# Tuning an antibody against 4a-hydroxytetrahydrobiopterin dehydratase

This site on 4a-hydroxytetrahydrobiopterin dehydratase posed a problem of mixed chemistry. Leucine, proline and isoleucine side chains lay among glutamates and arginines, across helix, loop and strand. A binder had to cover the nonpolar patches without stranding the neighboring charges away from water. All structures and effects on binding described here were computed, and none has been tested experimentally.

Target sequence: MFVRFIVLLLVSFNQGFAKTCKLSEAELSQALPHLEAAGWALTETGDAIERIFTFSDSNEAFGFMTRCALKAESINHHPKWSNVYNRVAVTLTTHDVGGLSNLDLNMAVFMVELAG

Starting antibody Fv: VH: EVQLVESGGGLVQPGGSLRLSCAASGFTISKIAMTWVRQAPGKGLEWVSVIYVYGGTYYADSVKGRFTISRHNSKNTLFLQMNSLRAEDTAVYYCARYQGLRGHSVWGQGTTVTVSS VL: DIQMTQSPSSLSASVGDRVTITCRASQSVQERLNWYQQKPGKAPKLLIFAALDRATGAPSRFSGSGSGTDFTLTISSLQPEDFATYYCQQGRGYGPQTFGQGTKLEIK

Structure prediction before any mutation:
Amino acid sequence: MFVRFIVLLLVSFNQGFAKTCKLSEAELSQALPHLEAAGWALTETGDAIERIFTFSDSNEAFGFMTRCALKAESINHHPKWSNVYNRVAVTLTTHDVGGLSNLDLNMAVFMVELAG
Amino acid sequence: EVQLVESGGGLVQPGGSLRLSCAASGFTISKIAMTWVRQAPGKGLEWVSVIYVYGGTYYADSVKGRFTISRHNSKNTLFLQMNSLRAEDTAVYYCARYQGLRGHSVWGQGTTVTVSS
Amino acid sequence: DIQMTQSPSSLSASVGDRVTITCRASQSVQERLNWYQQKPGKAPKLLIFAALDRATGAPSRFSGSGSGTDFTLTISSLQPEDFATYYCQQGRGYGPQTFGQGTKLEIK
């Protein structure tokens, strides 16, 4: 179960979800295979992950975005995203650390669980 | 300009070995996944192997245990070590960079491997 | 492992025709589906990635559709230079990057 693996990796890296920490290359090496199995891909610049979510219609896509927005506000970490009809394109990155952080993984896990 | 140039193909006897090279320019090979894809004469494309930035190496079942993908970061070069070659390994071998969601965006011209006695 | 089946294996069409090629995956590949064009003696060229998105330099007459298991490549008005073999390829997760068997498109 890839979601459980990512949560376990965050715990094993001794990172708090409330504190923003840039992932080390070792932490990325452990996380990315599971993220890729869940549909996320590292961007060309290596500082972000991206995924496309496709839903049955635009209402389901918007509902997904609304629930993700509530989560994003609760952890003060917001995705870069766009929506066209039933398709939501998502990019996760942390500008403050110039790359991927624990908050990107937190959002990635939430989005995957929510989409089913 | 982004380019991939394969080399090292040739004629080899069954059971022999051959090492393919793929020289990359215009991008850093250590920061992107790299793939070998082959095409037997008159046949379709067959994925052979991939090396990811993180998460290791993977092989088609038909070559697993015989082929090894690797890269030399300071030379910006991808390799495919092919051992215990068989007639069915006869193909044009392409290297390609693989950008996950964005596919195989750049391909080399191919290098031909012929396995025959 | 995920099997990719293209249909048809070959077809002939006239310049100006609308052509449709389908690709079916044995299990969901989500949006991780790419289309390639290959002309004789040349390396493949990426046309469509992420099921829908045109690669740089791909003519606007090419479009992709689908998600999950059923995907379609459409050429809205066939041109003489579109004579080629077309491949779909799945890139779900890490590991196998399985190609379909190809569709040979012959003009006229």

Residues are numbered sequentially along each chain, not by an antibody convention. Those marked heavy or light belong to the binder. Each variant was built on, and compared with, the best design so far, called the baseline.

## 1. Heavy Y52->L / light Y94->S

Heavy Y52, in CDR-H2, had no lasting target contact, while light Y94, in CDR-L3, rested on target P33. Predicted binding was weaker. The serine hydrogen-bonded to target E36, but the P33 contact disappeared, as did contacts with target L42 and I52 elsewhere. New polar bonds may not have repaid the lost packing, though either change could have been responsible.

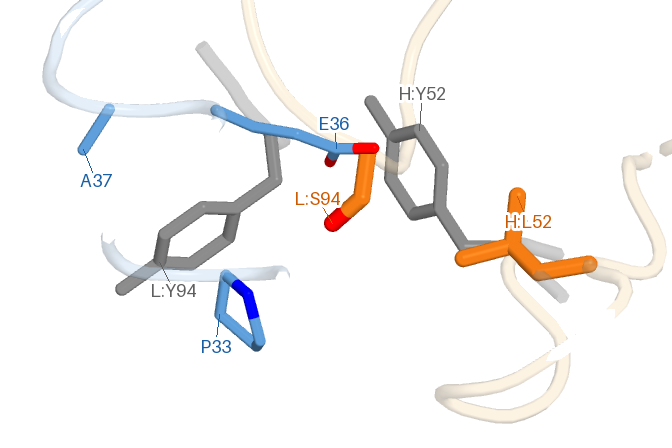
Light Y94->S and heavy Y52->L near target P33, E36 and A37, with old side chains gray, new ones orange and target residues blue. Dashes in these pictures mark polar contacts in a single prediction; only those that persist from model to model count as bonds in the text.

## 2. Heavy Y54->K / heavy L101->H

Heavy Y54, in CDR-H2, lay against target E25, L28, S29 and L32 on a helix and L42 in a loop. Heavy L101, in CDR-H3, covered target strand residues E50 and I52. The pair was predicted to be severely damaging, and the antibody could not be placed reliably. Both patches had received more polar side chains, probably ill suited to their nonpolar surfaces.

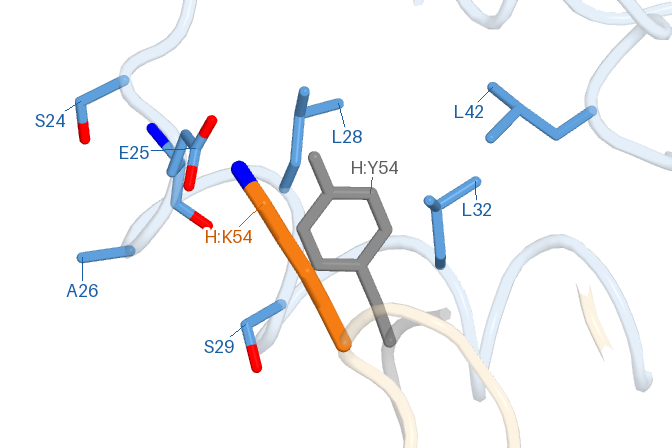
Heavy Y54->K laid onto the baseline pose beside target E25, L28, S29, L32 and L42.

## 3. Light L52->V / light Y94->F

Light L52, in CDR-L2, leaned on target R87, and light Y94 on target P33. Predicted affinity was far lower, with no dependable binding mode. Valine shortened one side chain and phenylalanine removed a hydroxyl from the other, but the earlier contacts did not explain so large a loss.

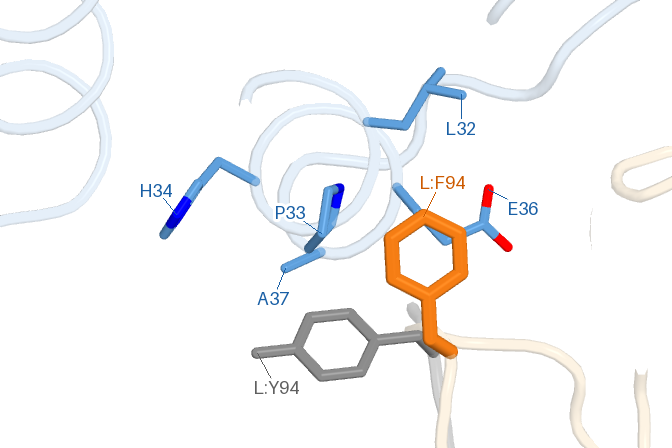
Light Y94->F near target L32, P33, H34, E36 and A37.

## 4. Light Q97->L

Light Q97, in CDR-L3, made no consistent contact with the target. Replacing it weakened predicted binding. Leucine made none either, so the cause may have been internal, such as the loss of an amide that supported the loop.

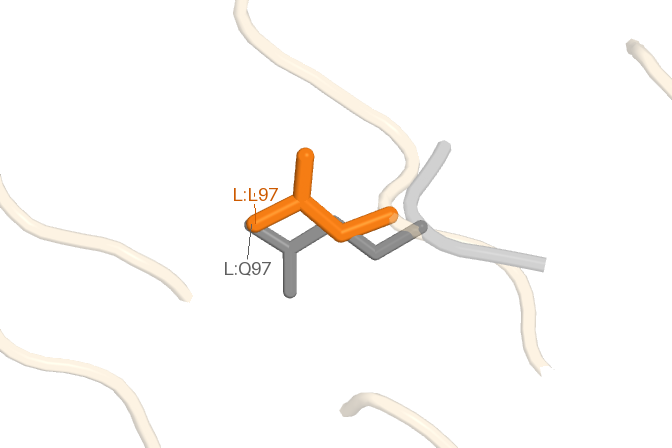
Light Q97->L, with no target residue close enough to be drawn.

## 5. Heavy Y54->L / heavy L101->T

These changes replaced the ring over target L28, L32 and L42 and the leucine over target E50 and I52. Predicted binding was much weaker, and the modeled complex was uncertain. Both replacements were smaller and plausibly covered too little surface, although their effects could not be separated.

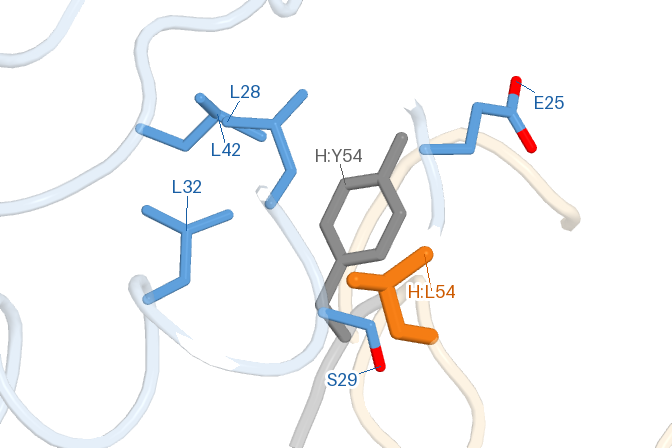
Heavy Y54->L laid onto the baseline pose beside target E25, L28, S29, L32 and L42.

## 6. Heavy Y54->H

Here only heavy Y54 changed, at its patch between the target helix and L42. Histidine was predicted to be highly damaging and gave no trustworthy placement. Together with the lysine and leucine variants, this suggested that the patch needed a large, mostly nonpolar ring.

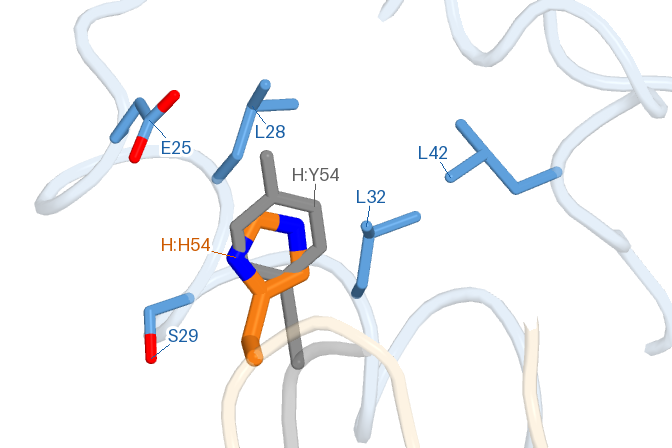
Heavy Y54->H laid onto the baseline pose beside target E25, L28, S29, L32 and L42.

## 7. Heavy L101->K / light R32->E

Heavy L101 sat on target E50 and I52, while light R32, in CDR-L1, only grazed target E36, G39, W40 and A41. Predicted affinity was sharply lower, and no clear orientation emerged. Glutamate may have repelled target E36, and lysine may have covered target I52 poorly despite the nearby acid.

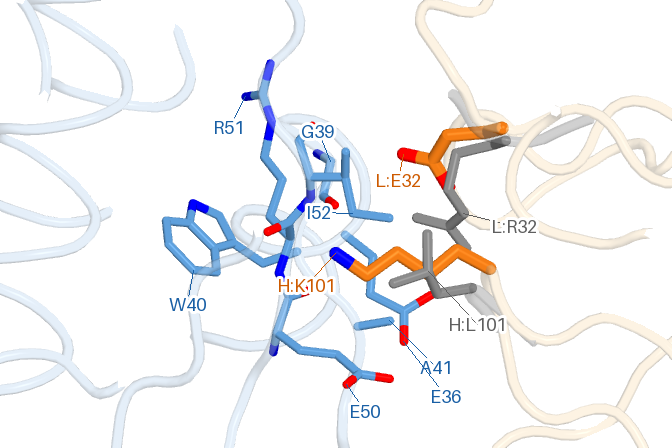
Heavy L101->K and light R32->E laid onto the baseline pose near target E36, G39, E50 and I52.

## 8. Heavy Y52->N / light L52->E

Heavy Y52 had no regular target partner, and light L52 lay along target R87. The combination was predicted to be damaging. The glutamate kept that packing and added a salt bridge, while heavy Y54 lost target S29 and gained a hydrogen bond to the target G46 backbone. Light D53 had already paired with R87, so another acid may have added little. The asparagine could equally have been the cause.

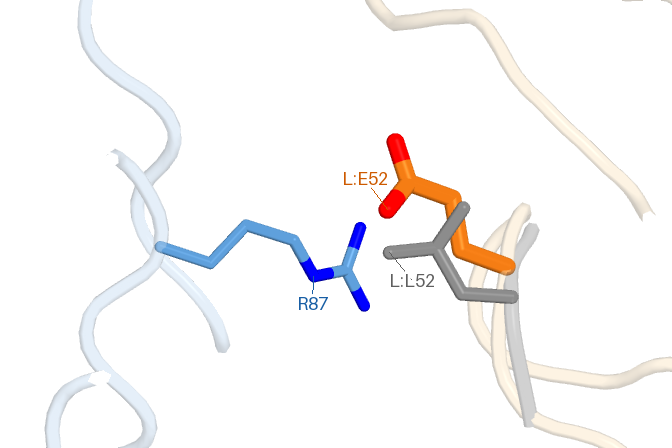
Light L52->E beside target R87.

## 9. Light Q30->D / light G95->R

Light Q30, in CDR-L1, brushed target A38, G39 and R51, and light G95, in CDR-L3, had no stable contact. Predicted binding was far weaker, without a credible docked structure. The sparse contacts offered no explanation, though replacing glycine might have strained the loop.

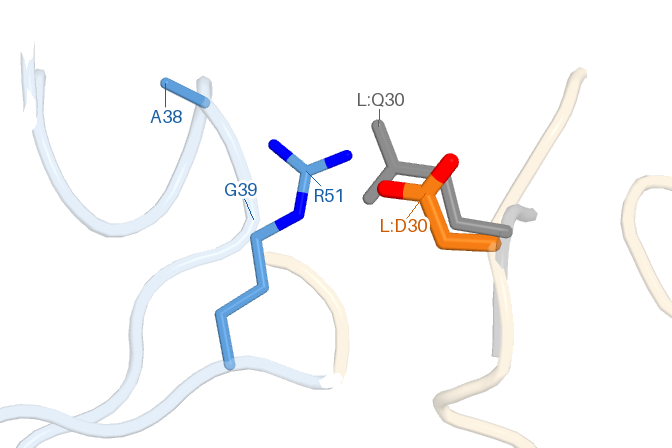
Light Q30->D near target A38, G39 and R51.

## 10. Heavy G55->S / heavy L101->N

Heavy G55, in CDR-H2, skimmed target P33, and heavy L101 covered target E50 and I52. This variant had much lower predicted affinity and no reliable placement. Asparagine, like the histidine, threonine and lysine before it, probably suited the isoleucine less well than leucine did. Serine may also have crowded the glycine's position.

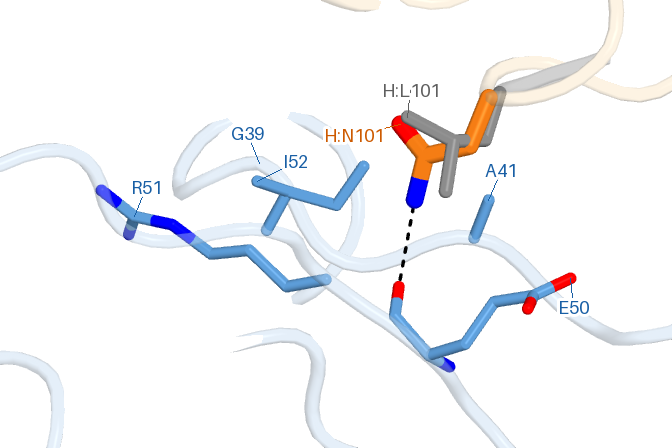
Heavy L101->N near target A41, E50, R51 and I52.

## 11. Light Y94->R

Light Y94, the ring against target P33, was changed alone. Predicted binding was weaker. Arginine retained the P33 contact and formed a salt bridge with target E36, but an exposed ion pair on a flexible side chain was apparently worth less than tyrosine's fit. Serine and phenylalanine, in their paired variants, had given no sign of matching tyrosine either.

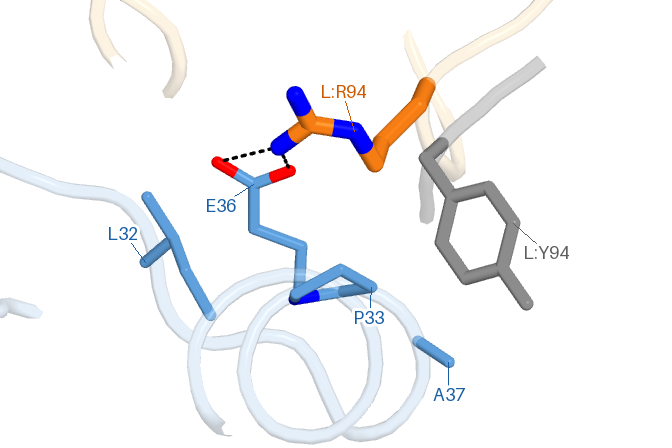
Light Y94->R near target L32, P33, E36 and A37.

## 12. Heavy Y52->P / light L52->I

Heavy Y52 lacked a persistent target contact, while light L52 rested against target R87. The pair was predicted to be advantageous and became the baseline. Isoleucine preserved the R87 contact. Proline did not engage the target, but its neighbor, heavy V53, now reached target L42. A stiffer CDR-H2 was a plausible explanation, although this variant did not separate the changes.

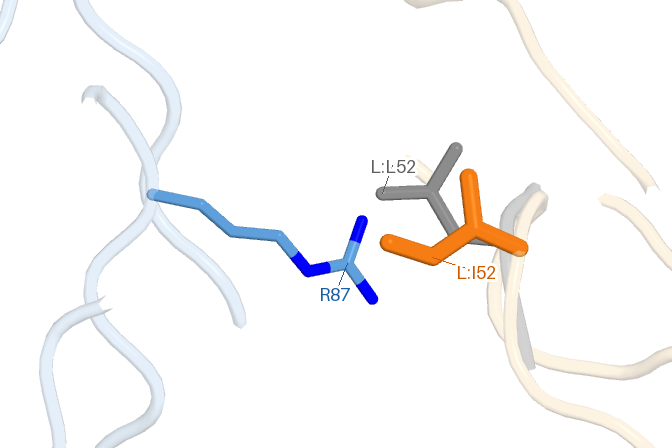
Light L52->I beside target R87.

## 13. Light Q30->R / light R32->W

In the new baseline, light Q30 hydrogen-bonded to the target G39 backbone, and light R32 formed a salt bridge with target E36. Replacing both was predicted to be very damaging and left the binding mode unresolved. Tryptophan could not supply the positive charge, and the new arginine may have been repelled by target R51.

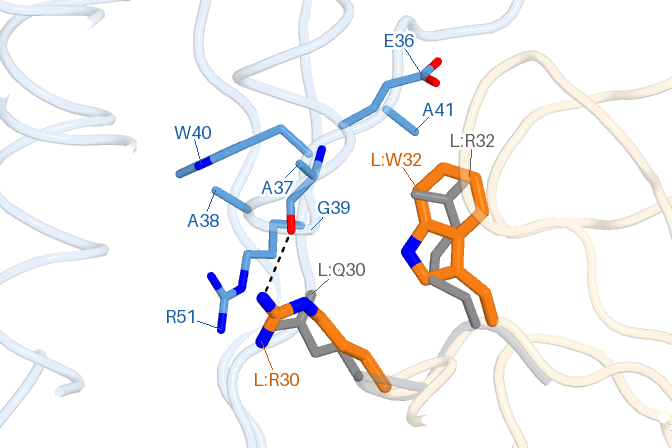
Light R32->W and light Q30->R near target E36, A38, G39 and R51.

## 14. Heavy R97->K / light R32->N

Heavy R97, in CDR-H3, formed a salt bridge with target E44, as light R32 did with target E36. Predicted affinity was lower. Lysine kept the E44 bridge, but asparagine merely brushed target G39, and heavy Y54 lost target L32. The missing E36 bridge was a likely contributor, since the glutamate and tryptophan variants had also removed this positive charge.

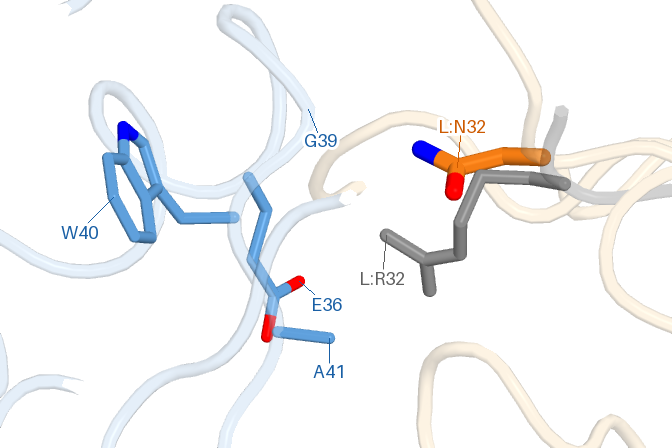
Light R32->N near target E36, G39, W40 and A41.

## 15. Light E31->A / light R92->K

Light E31, in CDR-L1, lay against target I52, and light R92, in CDR-L3, hydrogen-bonded to the target A37 backbone. Predicted binding was stronger, and both changes were carried forward. Alanine kept the I52 contact, while lysine only skirted target E36 and A37. Light R32 gained a hydrogen bond to the target G39 backbone, though light Y94 lost target P33. Removing a charge beside isoleucine may have helped, but neither change was tested alone.

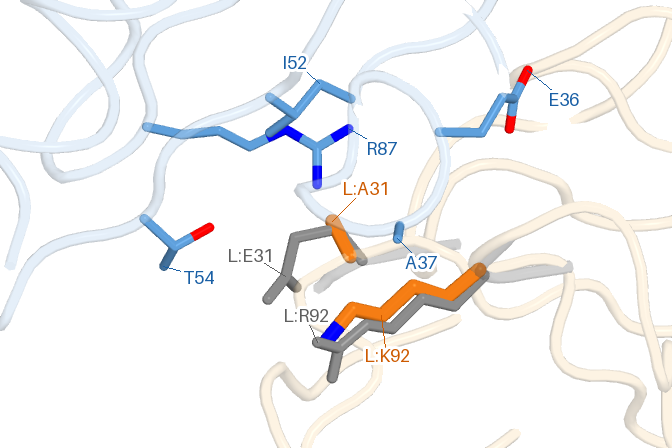
Light E31->A and light R92->K near target E36, A37, I52 and T54.

## 16. Light G91->S

Light G91, in CDR-L3, had no sustained contact with the target. Serine gave higher predicted affinity and joined the baseline. It made no direct contact either, yet light Y94 regained target P33 and reached target L32. Serine probably restricted the loop to a shape that presented the ring better.

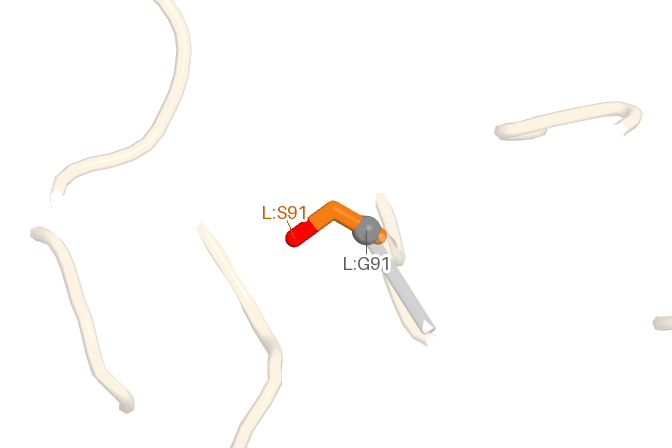
Light G91->S, with no target residue close enough to be drawn.

## 17. Heavy P52->Y

This change restored the original tyrosine in place of a proline that had no steady target partner. The reversal was predicted to be strongly damaging. Tyrosine gained no contact, while hydrogen bonds from heavy G55 to target S29 and from light Q30 to the target A38 backbone were lost. Proline therefore mattered in this background, most likely by shaping CDR-H2.

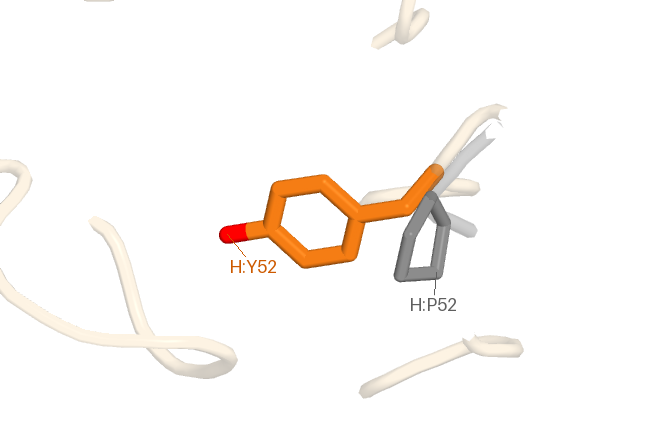
Heavy P52->Y, with no target residue close enough to be drawn.

## What the predictions favored

The best design was variant 16, carrying heavy Y52->P / light E31->A / light L52->I / light G91->S / light R92->K. Its predicted binding was far stronger than the starting antibody's, and its interface was modeled with confidence.

Final antibody Fv: VH: EVQLVESGGGLVQPGGSLRLSCAASGFTISKIAMTWVRQAPGKGLEWVSVIPVYGGTYYADSVKGRFTISRHNSKNTLFLQMNSLRAEDTAVYYCARYQGLRGHSVWGQGTTVTVSS VL: DIQMTQSPSSLSASVGDRVTITCRASQSVQARLNWYQQKPGKAPKLLIFAAIDRATGAPSRFSGSGSGTDFTLTISSLQPEDFATYYCQQSKGYGPQTFGQGTKLEIK

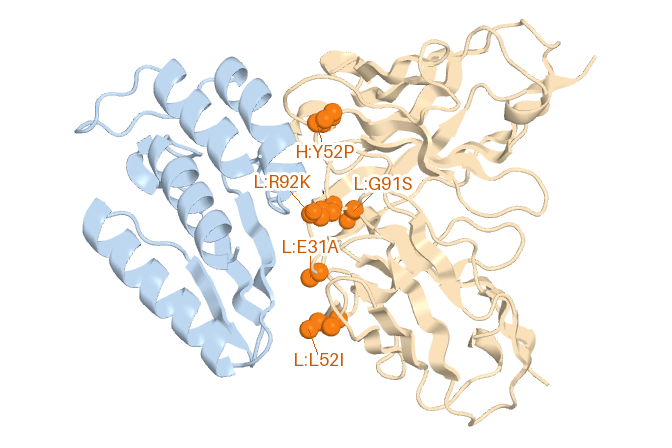
The final complex, with the target pale blue, the binder pale orange and side chains that differ from the start as orange spheres.

The predictions favored tyrosine at heavy 54, over target L28, L32 and L42, and at light 94, over target L32, P33 and E36. Leucine at heavy 101 and alanine at light 31 covered target I52, and isoleucine at light 52 lay along target R87. These preferences for aliphatic residues rested only on paired changes.

Around this packing, the best model paired light R32 with target E36, heavy R102 with target E50, and light D53 with target R87. Heavy Q99 hydrogen-bonded to target E44, and light Q30 to target A38 and R51. Behind the interface, the predictions favored proline at heavy 52, serine at light 91 and glutamine at light 97, probably as loop supports.

The predictions argued against replacing either interface tyrosine, putting polar residues at heavy 101, removing the positive charge at light 32, or trading a well-fitted nonpolar side chain for an extra salt bridge.